# Substitutions in a minibinder against ZapA

The target is the cell division protein ZapA from Alphaproteobacteria: MPEINIDIGGRTFQVACQTGEEHFLQTAARLLDNEASVLAEQIGRMPETRMLLMAGLMLADKTAGLEEDLRAAEDRLDKLNGELERLKSAPPEKVEVPVVPSSVTDTLAELAARSEALAETLEAKRA

The starting design is a 63-residue minibinder: MSKEEALAKAKAAKEAFEEASGSEYEVFMVIYESSGGSKRVLLVVFDLSDDDTFYAFFYDLNQ

Here is the predicted structure of the unmutated complex.
Amino acid sequence: MPEINIDIGGRTFQVACQTGEEHFLQTAARLLDNEASVLAEQIGRMPETRMLLMAGLMLADKTAGLEEDLRAAEDRLDKLNGELERLKSAPPEKVEVPVVPSSVTDTLAELAARSEALAETLEAKRA
Amino acid sequence: MSKEEALAKAKAAKEAFEEASGSEYEVFMVIYESSGGSKRVLLVVFDLSDDDTFYAFFYDLNQ
Repeated sequence: MPEINIDIGGRTFQVACQTGEEHFLQTAARLLDNEASVLAEQIGRMPETRMLLMAGLMLADKTAGLEEDLRAAEDRLDKLNGELERLKSAPPEKVEVPVVPSSVTDTLAELAARSEALAETLEAKRA
Repeated sequence: MSKEEALAKAKAAKEAFEEASGSEYEVFMVIYESSGGSKRVLLVVFDLSDDDTFYAFFYDLNQ
């Protein structure tokens, strides 16, 4: 079993790994060391166990945030696909078919009533 | 939250835990970027009498 050295937070660890998996371990160590370097800049030297705990929590927080971002992106894709399917089944704009749903008619009636009330108010001010 | 507000929270947390438990605590605070470039604060309170006990808090720095 090969052994490699990884550096995290200014400390070196010797870790055994399977042949051919060294780069996965080195990549993971680099990610953790990125967080540990931020700790070193702001806090300086700290006990190894606490340094690793804080670096791990920082990396976990970033991972959780990335997972939320991925979920949000997937939800947006679903919504866009649904909108695309709705547009594909809509009547062509080139064909004039005056179909007005009842809900639209009701909304237009409400807007007309509000506009009439506003016009009456403005006419009263012209006196 | 501002950096000054985060430091005040760290001091208050240390005092509150020491008062409630009678034990001495050590507080560490770090400001870092999370996903999307937003700034976060991690505050960790360690019980100096028990290596296995800690309390961790996350805050958003950019309000």

The site on ZapA is mostly helical. A hydrophobic patch of L39, I43, M46, L53, M54, L57 and M58 is bordered by Q42 and R50, and leads into an acidic stretch bearing D61, E68 and D69. The binder lays three strands across this surface. Its first strand presents E26, F28, V30, I31, Y32, S34 and S35, its second R40, L42, V44 and F46, and its third F54 and F58.

All structures and effects on binding described here are computed predictions, not laboratory measurements. Each candidate is made from the best design so far, the parent, and its substitutions are carried forward only if it improves on that parent.

Candidate 1. I31R changes a first-strand residue whose backbone hydrogen-bonds to target Q42. For binding to ZapA, the substitution is predicted to be inconsequential. Arginine makes the same bond, as one might expect when the contact belongs to the main chain.

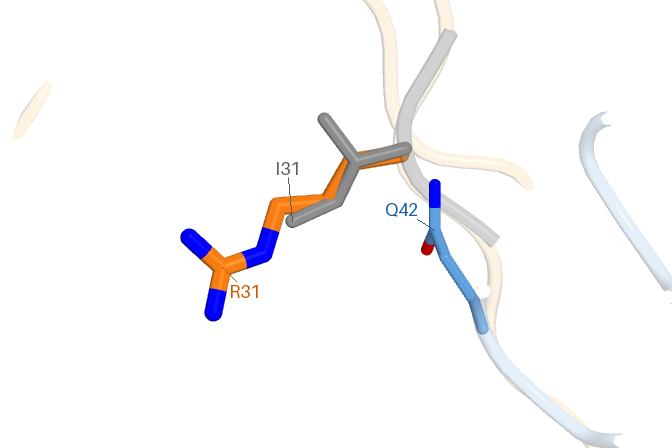
I31R beside target Q42, with the old side chain in gray, the new one in orange and the target residue in blue. Each close-up shows one of several predicted models, with close polar atoms joined by dashes; the discussion ignores those that don't recur across predictions.

Candidate 2. E26Y replaces the first-strand glutamate that pairs with target R50, and F58Y adds a hydroxyl to a third-strand ring lying against target L57 and D61. Set against the parent, this variant is predicted to bind more weakly. Y26 rests on R50 without a salt bridge, while Y58 stays against D61 and hydrogen-bonds to the L57 backbone. The lost charge pair is a plausible cause, though the two substitutions are not separated here.

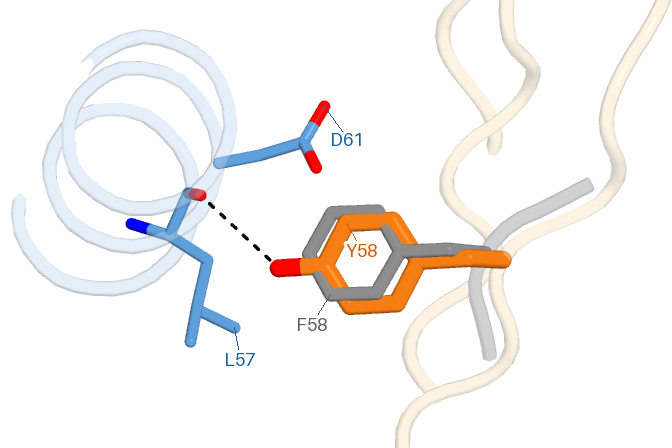
F58Y with target L57 and D61.

Candidate 3. S35P replaces a first-strand serine that touches target G65 and L66 and hydrogen-bonds to D69. The variant probably binds about as well as the parent, according to the prediction. Proline gives up the hydrogen bond and settles against target K62 and L66, so nonpolar contact may make up for the polar one.

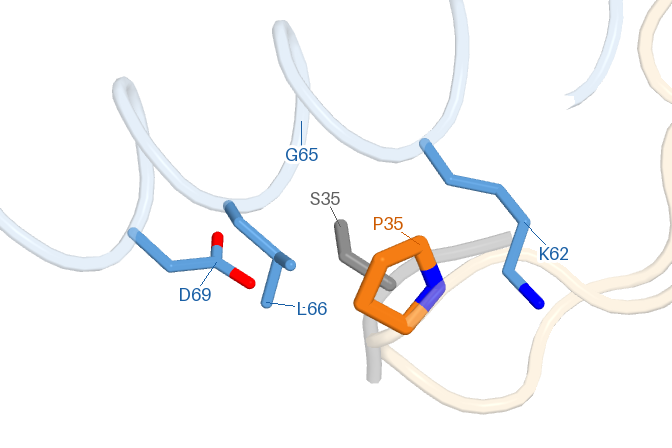
S35P with target K62, G65, L66 and D69.

Candidate 4. F28L removes a first-strand ring that sits on target I43, M46 and M54. The predicted outcome is no change in affinity. Leucine loses M46 but still reaches I43 and M54, which apparently covers enough of the hydrophobic patch.

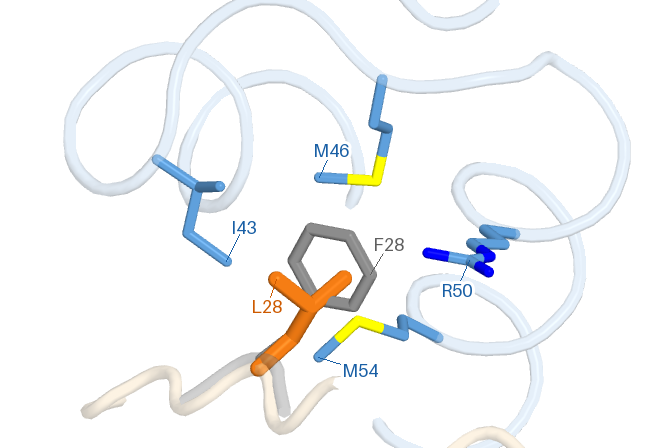
F28L among target I43, M46, R50 and M54.

Candidate 5. E26D shortens the acid paired with target R50, and I31R again changes the residue whose backbone meets target Q42. In modelled binding, the pair is neither a gain nor a loss relative to the parent. D26 lies against R50 and keeps the salt bridge, R31 keeps the backbone bond, and binder S35 picks up a hydrogen bond to the backbone of target L66. Either acid seems able to serve at position 26.

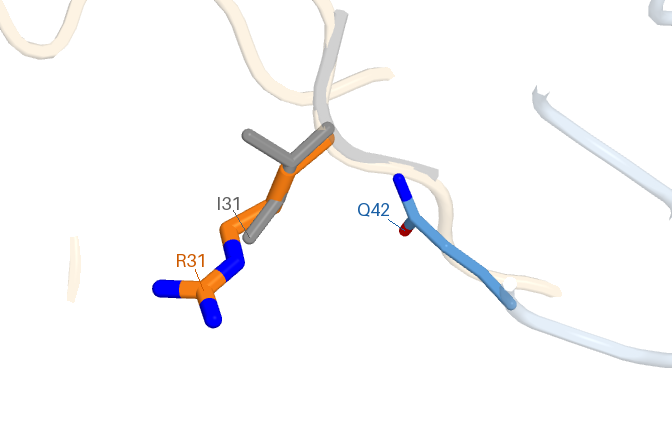
I31R next to target Q42.

Candidate 6. R40N replaces the second-strand arginine that forms a salt bridge with target D61. The variant's engagement with ZapA is expected to remain steady. Asparagine hydrogen-bonds to the same aspartate, suggesting that a neutral polar partner is sufficient here.

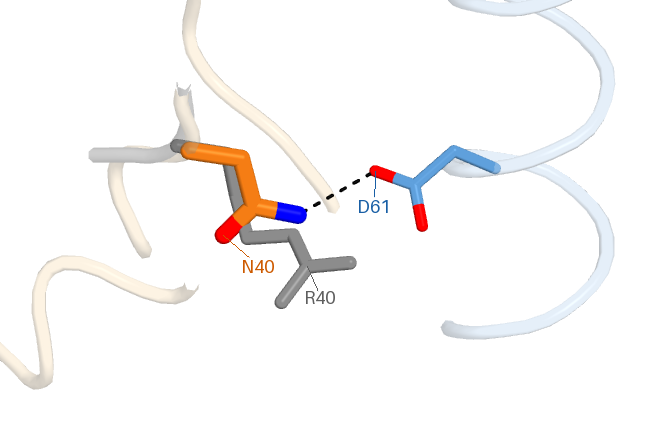
R40N with target D61.

Candidate 7. S34P removes a first-strand hydrogen-bond partner of target D61, and F58Y revisits the ring against target L57 and D61. Together they make no appreciable difference to predicted binding. P34 and binder R40 rest against D61, and Y58 again bonds to the L57 backbone, while binder S35 loses its hold on target G65, L66 and D69. Gains and losses may cancel. Since tyrosine at 58 is tolerated here, E26Y becomes the likelier cause of the setback in candidate 2.

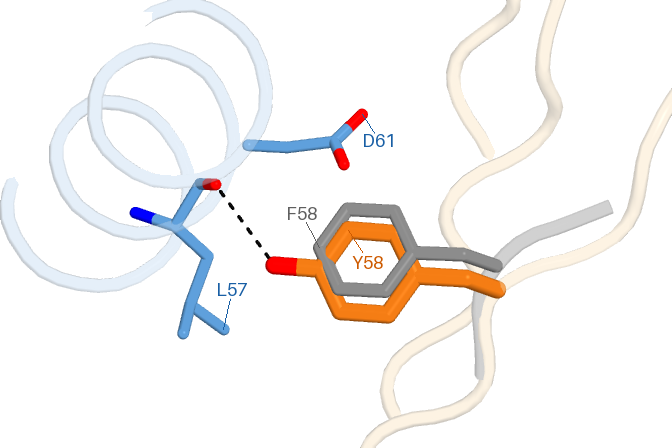
F58Y alongside target L57 and D61.

Candidate 8. E33L changes a first-strand residue with no consistent target contact, and A56I enlarges a third-strand alanine that only grazes target L57. Compared with the parent, the variant is predicted to bind far more weakly. It cannot be placed reliably on ZapA, so there are no new contacts to interpret. Isoleucine might crowd L57, or losing the glutamate might disturb the binder itself, but neither substitution is tested alone.

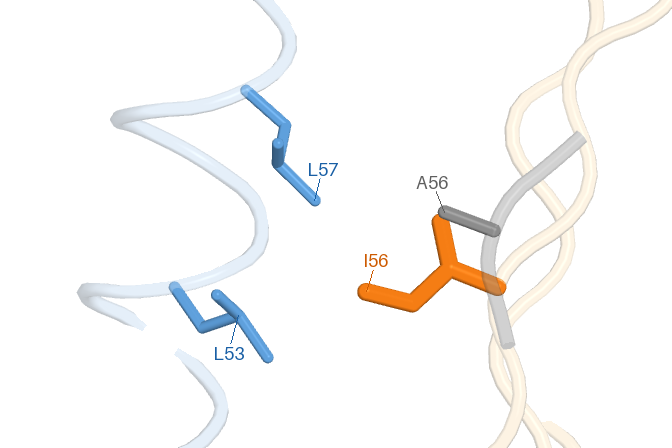
A56I with target L53 and L57.

Candidate 9. F46Q puts an amide in place of a second-strand ring that leans on target R50 and L53. The prediction is that this variant probably binds worse. Glutamine touches R50 and hydrogen-bonds to it, but lets go of L53. Elsewhere, binder F54 reaches R50 and binder S35 loses its bond to target D69. The new polar contact seems a poor exchange for the ring's hydrophobic coverage.

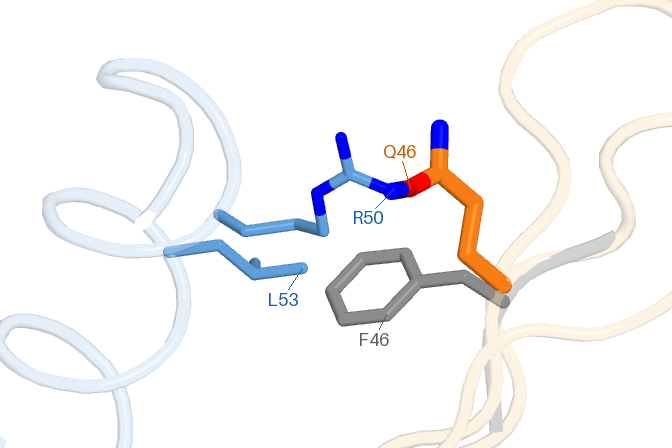
F46Q with target R50 and L53.

Candidate 10. I31L changes the branching of the residue whose main chain bonds to target Q42. Predicted affinity is essentially unchanged. That bond survives, although binder S35 loses its hydrogen bond to target D69. With isoleucine, arginine and leucine all behaving alike, position 31 appears to contribute mainly through its backbone.

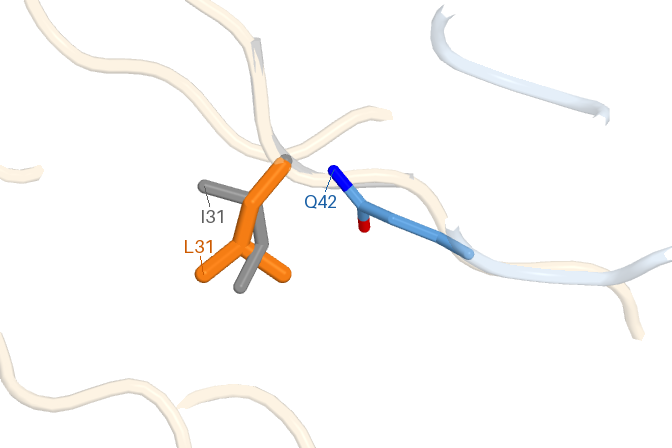
I31L beside target Q42.

Candidate 11. Y32F takes the hydroxyl from a first-strand tyrosine that contacts target M58 and D61 and hydrogen-bonds to the latter. With it, L42K replaces a second-strand leucine seated on target M54 and L57. In modelled binding, this is a large step backward from the parent, and no dependable arrangement of the complex emerges. Burying a lysine charge against hydrophobic residues is a likely cost, but the missing hydroxyl could also contribute.

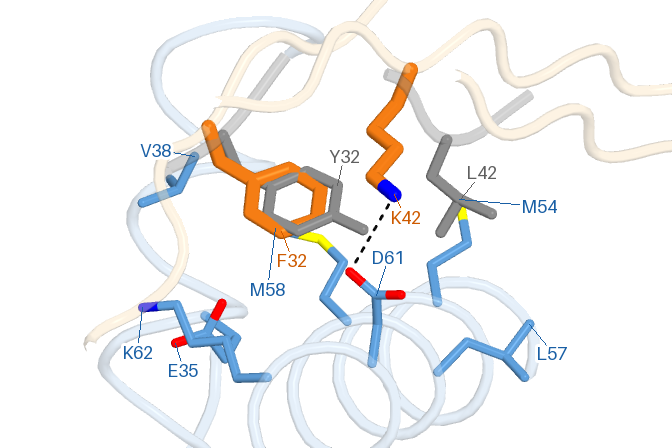
Y32F and L42K with target residues including M54, L57, M58 and D61.

Candidate 12. S21G removes the side chain of a serine in the binder's first helix that makes no persistent contact with ZapA. Engagement with the target is predicted to strengthen, and this variant becomes the parent. Glycine has no lasting target contact either, and the only addition is that binder R40 now lies against target D61. The contacts do not explain the gain.

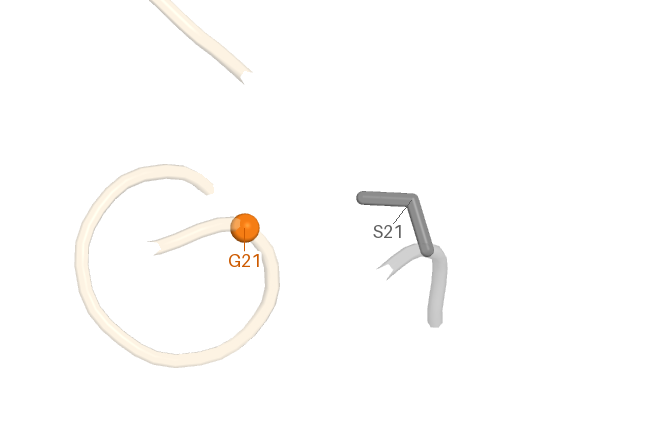
S21G, with the old binder superposed on the new pose and no target residue near enough to draw.

Candidate 13. F28V puts a small branched side chain in place of the ring that, in the G21 parent, touches target I43, M46, R50 and M54. The substitution is predicted to harm binding. Valine retains only I43 and M54. Meanwhile binder Y32 loses its packing against target D61, and binder F58 gains contact with target L57. Leucine reached the same residues as valine without penalty in the earlier parent, so valine may simply fill too little of the space.

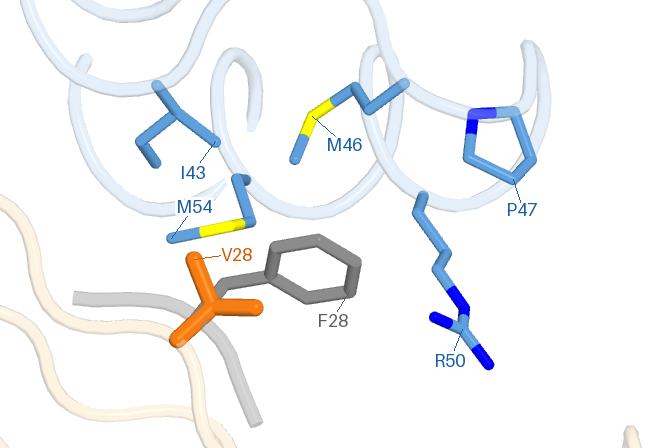
F28V among target I43, M46, P47, R50 and M54.

Candidate 14. L42Y enlarges the leucine on target M54 and L57, while L48A trims a loop residue that just brushes target R50. Beside the parent, the variant is expected to bind much more weakly. Its position on ZapA is too uncertain to assign contacts. Both replacements of L42 have now accompanied large losses, suggesting a snug nonpolar site that suits neither charge nor extra bulk, although each came with a second substitution.

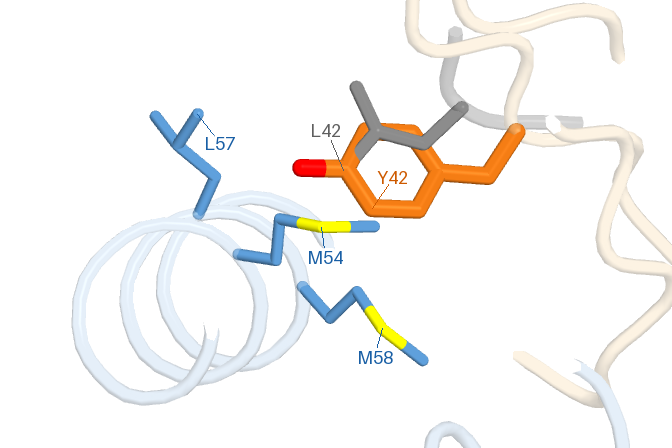
L42Y with target M54, L57 and M58.

Candidate 15. F46E places an acid where the ring meets target R50 and L53. This variant probably binds worse, going by the model. E46 contacts R50 and forms a salt bridge with it, but binder E26 loses its own bridge to that arginine, and binder F54 again comes against R50. One charge pair thus seems merely to displace another. As with glutamine, position 46 no longer covers L53, a likely shared cause.

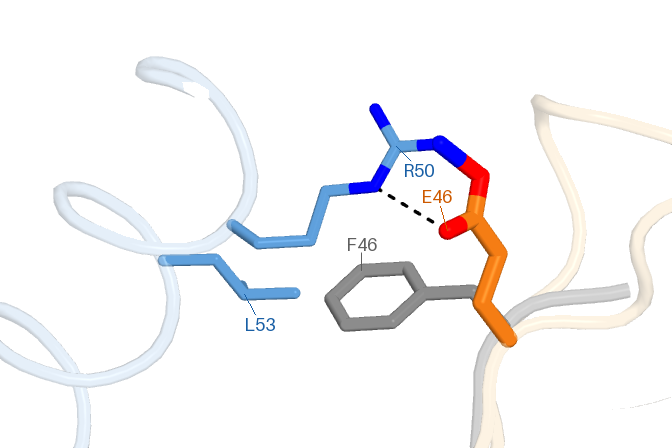
F46E beside target R50 and L53.

Candidate 16. F28Y adds a hydroxyl to the ring on target I43, M46, R50 and M54, and S34R replaces the serine hydrogen-bonded to target D61. The predicted outcome is a gain of affinity, and both substitutions join G21 in the new parent. Y28 keeps the same neighbours. R34 lies along D61, hydrogen-bonds to its backbone and forms salt bridges with both D61 and target E68. A long cationic side chain suits this acidic stretch and offers a plausible explanation, but the gain can only be assigned to the pair.

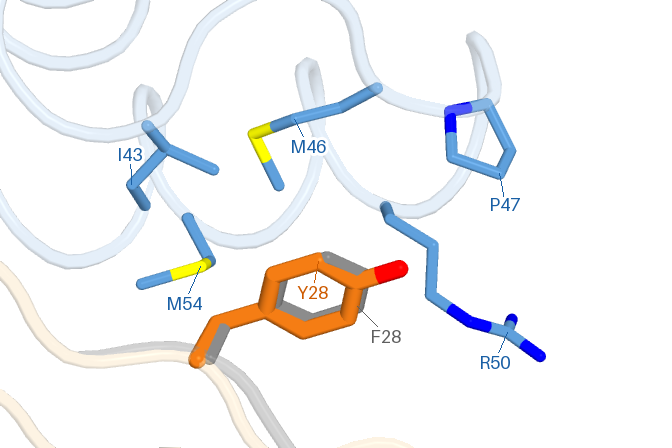
F28Y among target I43, M46, P47, R50 and M54.

Candidate 17. R34N removes the arginine spanning target D61 and E68. S35K replaces a serine that now touches target G65 and L66 and hydrogen-bonds to the G65 backbone and to D69. In computed binding, the pair falls far behind the parent. N34 keeps only a hydrogen bond to D61, while K35 contacts G65 and D69 and forms salt bridges with E68 and D69. Positive charge near the acids is apparently not enough: the arginine's placement, the small size of residue 35, or both may matter.

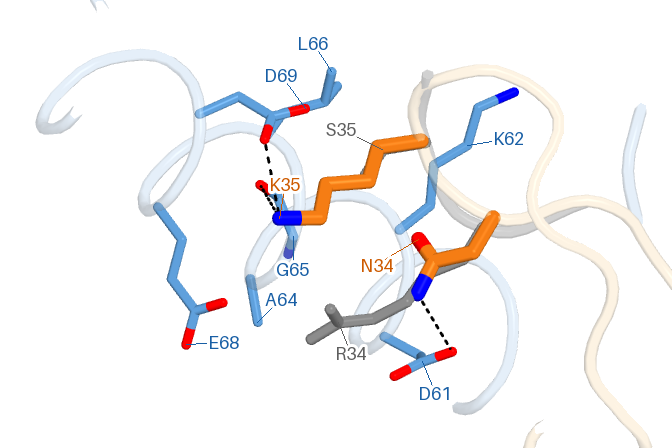
R34N and S35K with target residues including D61, G65, L66, E68 and D69.

Candidate 18. M1S changes the binder's first residue, which has no regular contact with ZapA, and S35P replaces the serine beside target G65, L66 and D69. Predicted engagement holds about steady, so the parent stays. S1 makes no settled contact, and P35 again lies against target K62 and L66. Binder Y32, R34 and F58 gain contacts with target K62, G65 and L57, respectively, while binder R34 and R40 lose packing against target D61 but keep their salt bridges. As in candidate 3, the exchanges appear to balance.

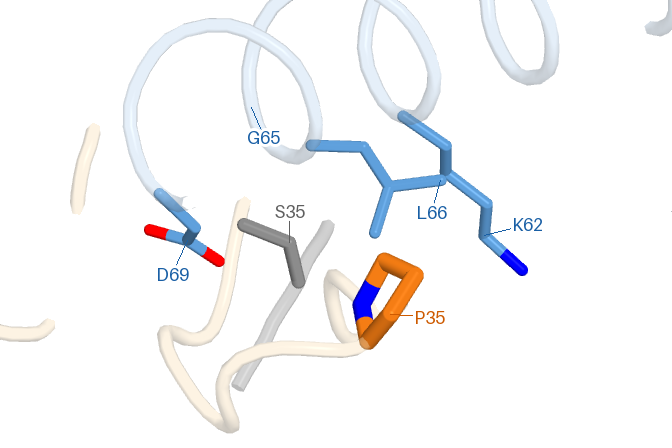
S35P beside target K62, G65, L66 and D69.

The best design overall is candidate 16, which carries S21G, F28Y and S34R. It is predicted to bind far better than the starting design, and its interface is modelled with confidence.

Its sequence is: MSKEEALAKAKAAKEAFEEAGGSEYEVYMVIYERSGGSKRVLLVVFDLSDDDTFYAFFYDLNQ

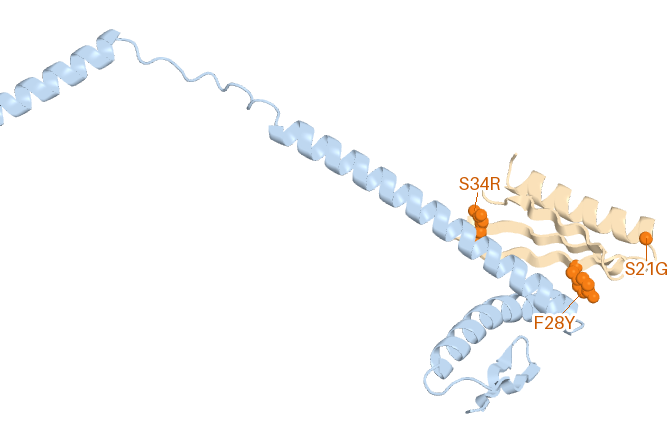
The final complex, with ZapA in pale blue, the binder in pale orange and the side chains that differ from the start as orange spheres.

For this site on ZapA, the predictions favor a hydrophobic sheet face flanked by complementary charges. Binder positions 28, 30, 32, 42, 44, 46 and 54 cover the nonpolar patch. Position 28 suits an aromatic ring or leucine, with valine apparently too small, and position 46 does better with phenylalanine than with glutamine or glutamate. Y32, L42 and the small A56 are safest retained, as are E33 and L48, although the evidence for each comes from paired substitutions. V30, V44 and F54 make contacts but are untested.

Around the patch, the predictions favor an acid at binder position 26 facing target R50 and, in company with Y28, an arginine at 34 reaching target D61 and E68. Binder position 35 accepts serine or proline, 40 accepts arginine or asparagine, and 31 tolerates varied side chains while its backbone bonds to target Q42. Glycine at 21 is favored for reasons the interface does not reveal. The changes to avoid are putting charge or extra bulk at position 42, giving up hydrophobic coverage at 46 for another polar bond to target R50, and moving the positive charge from 34 to 35.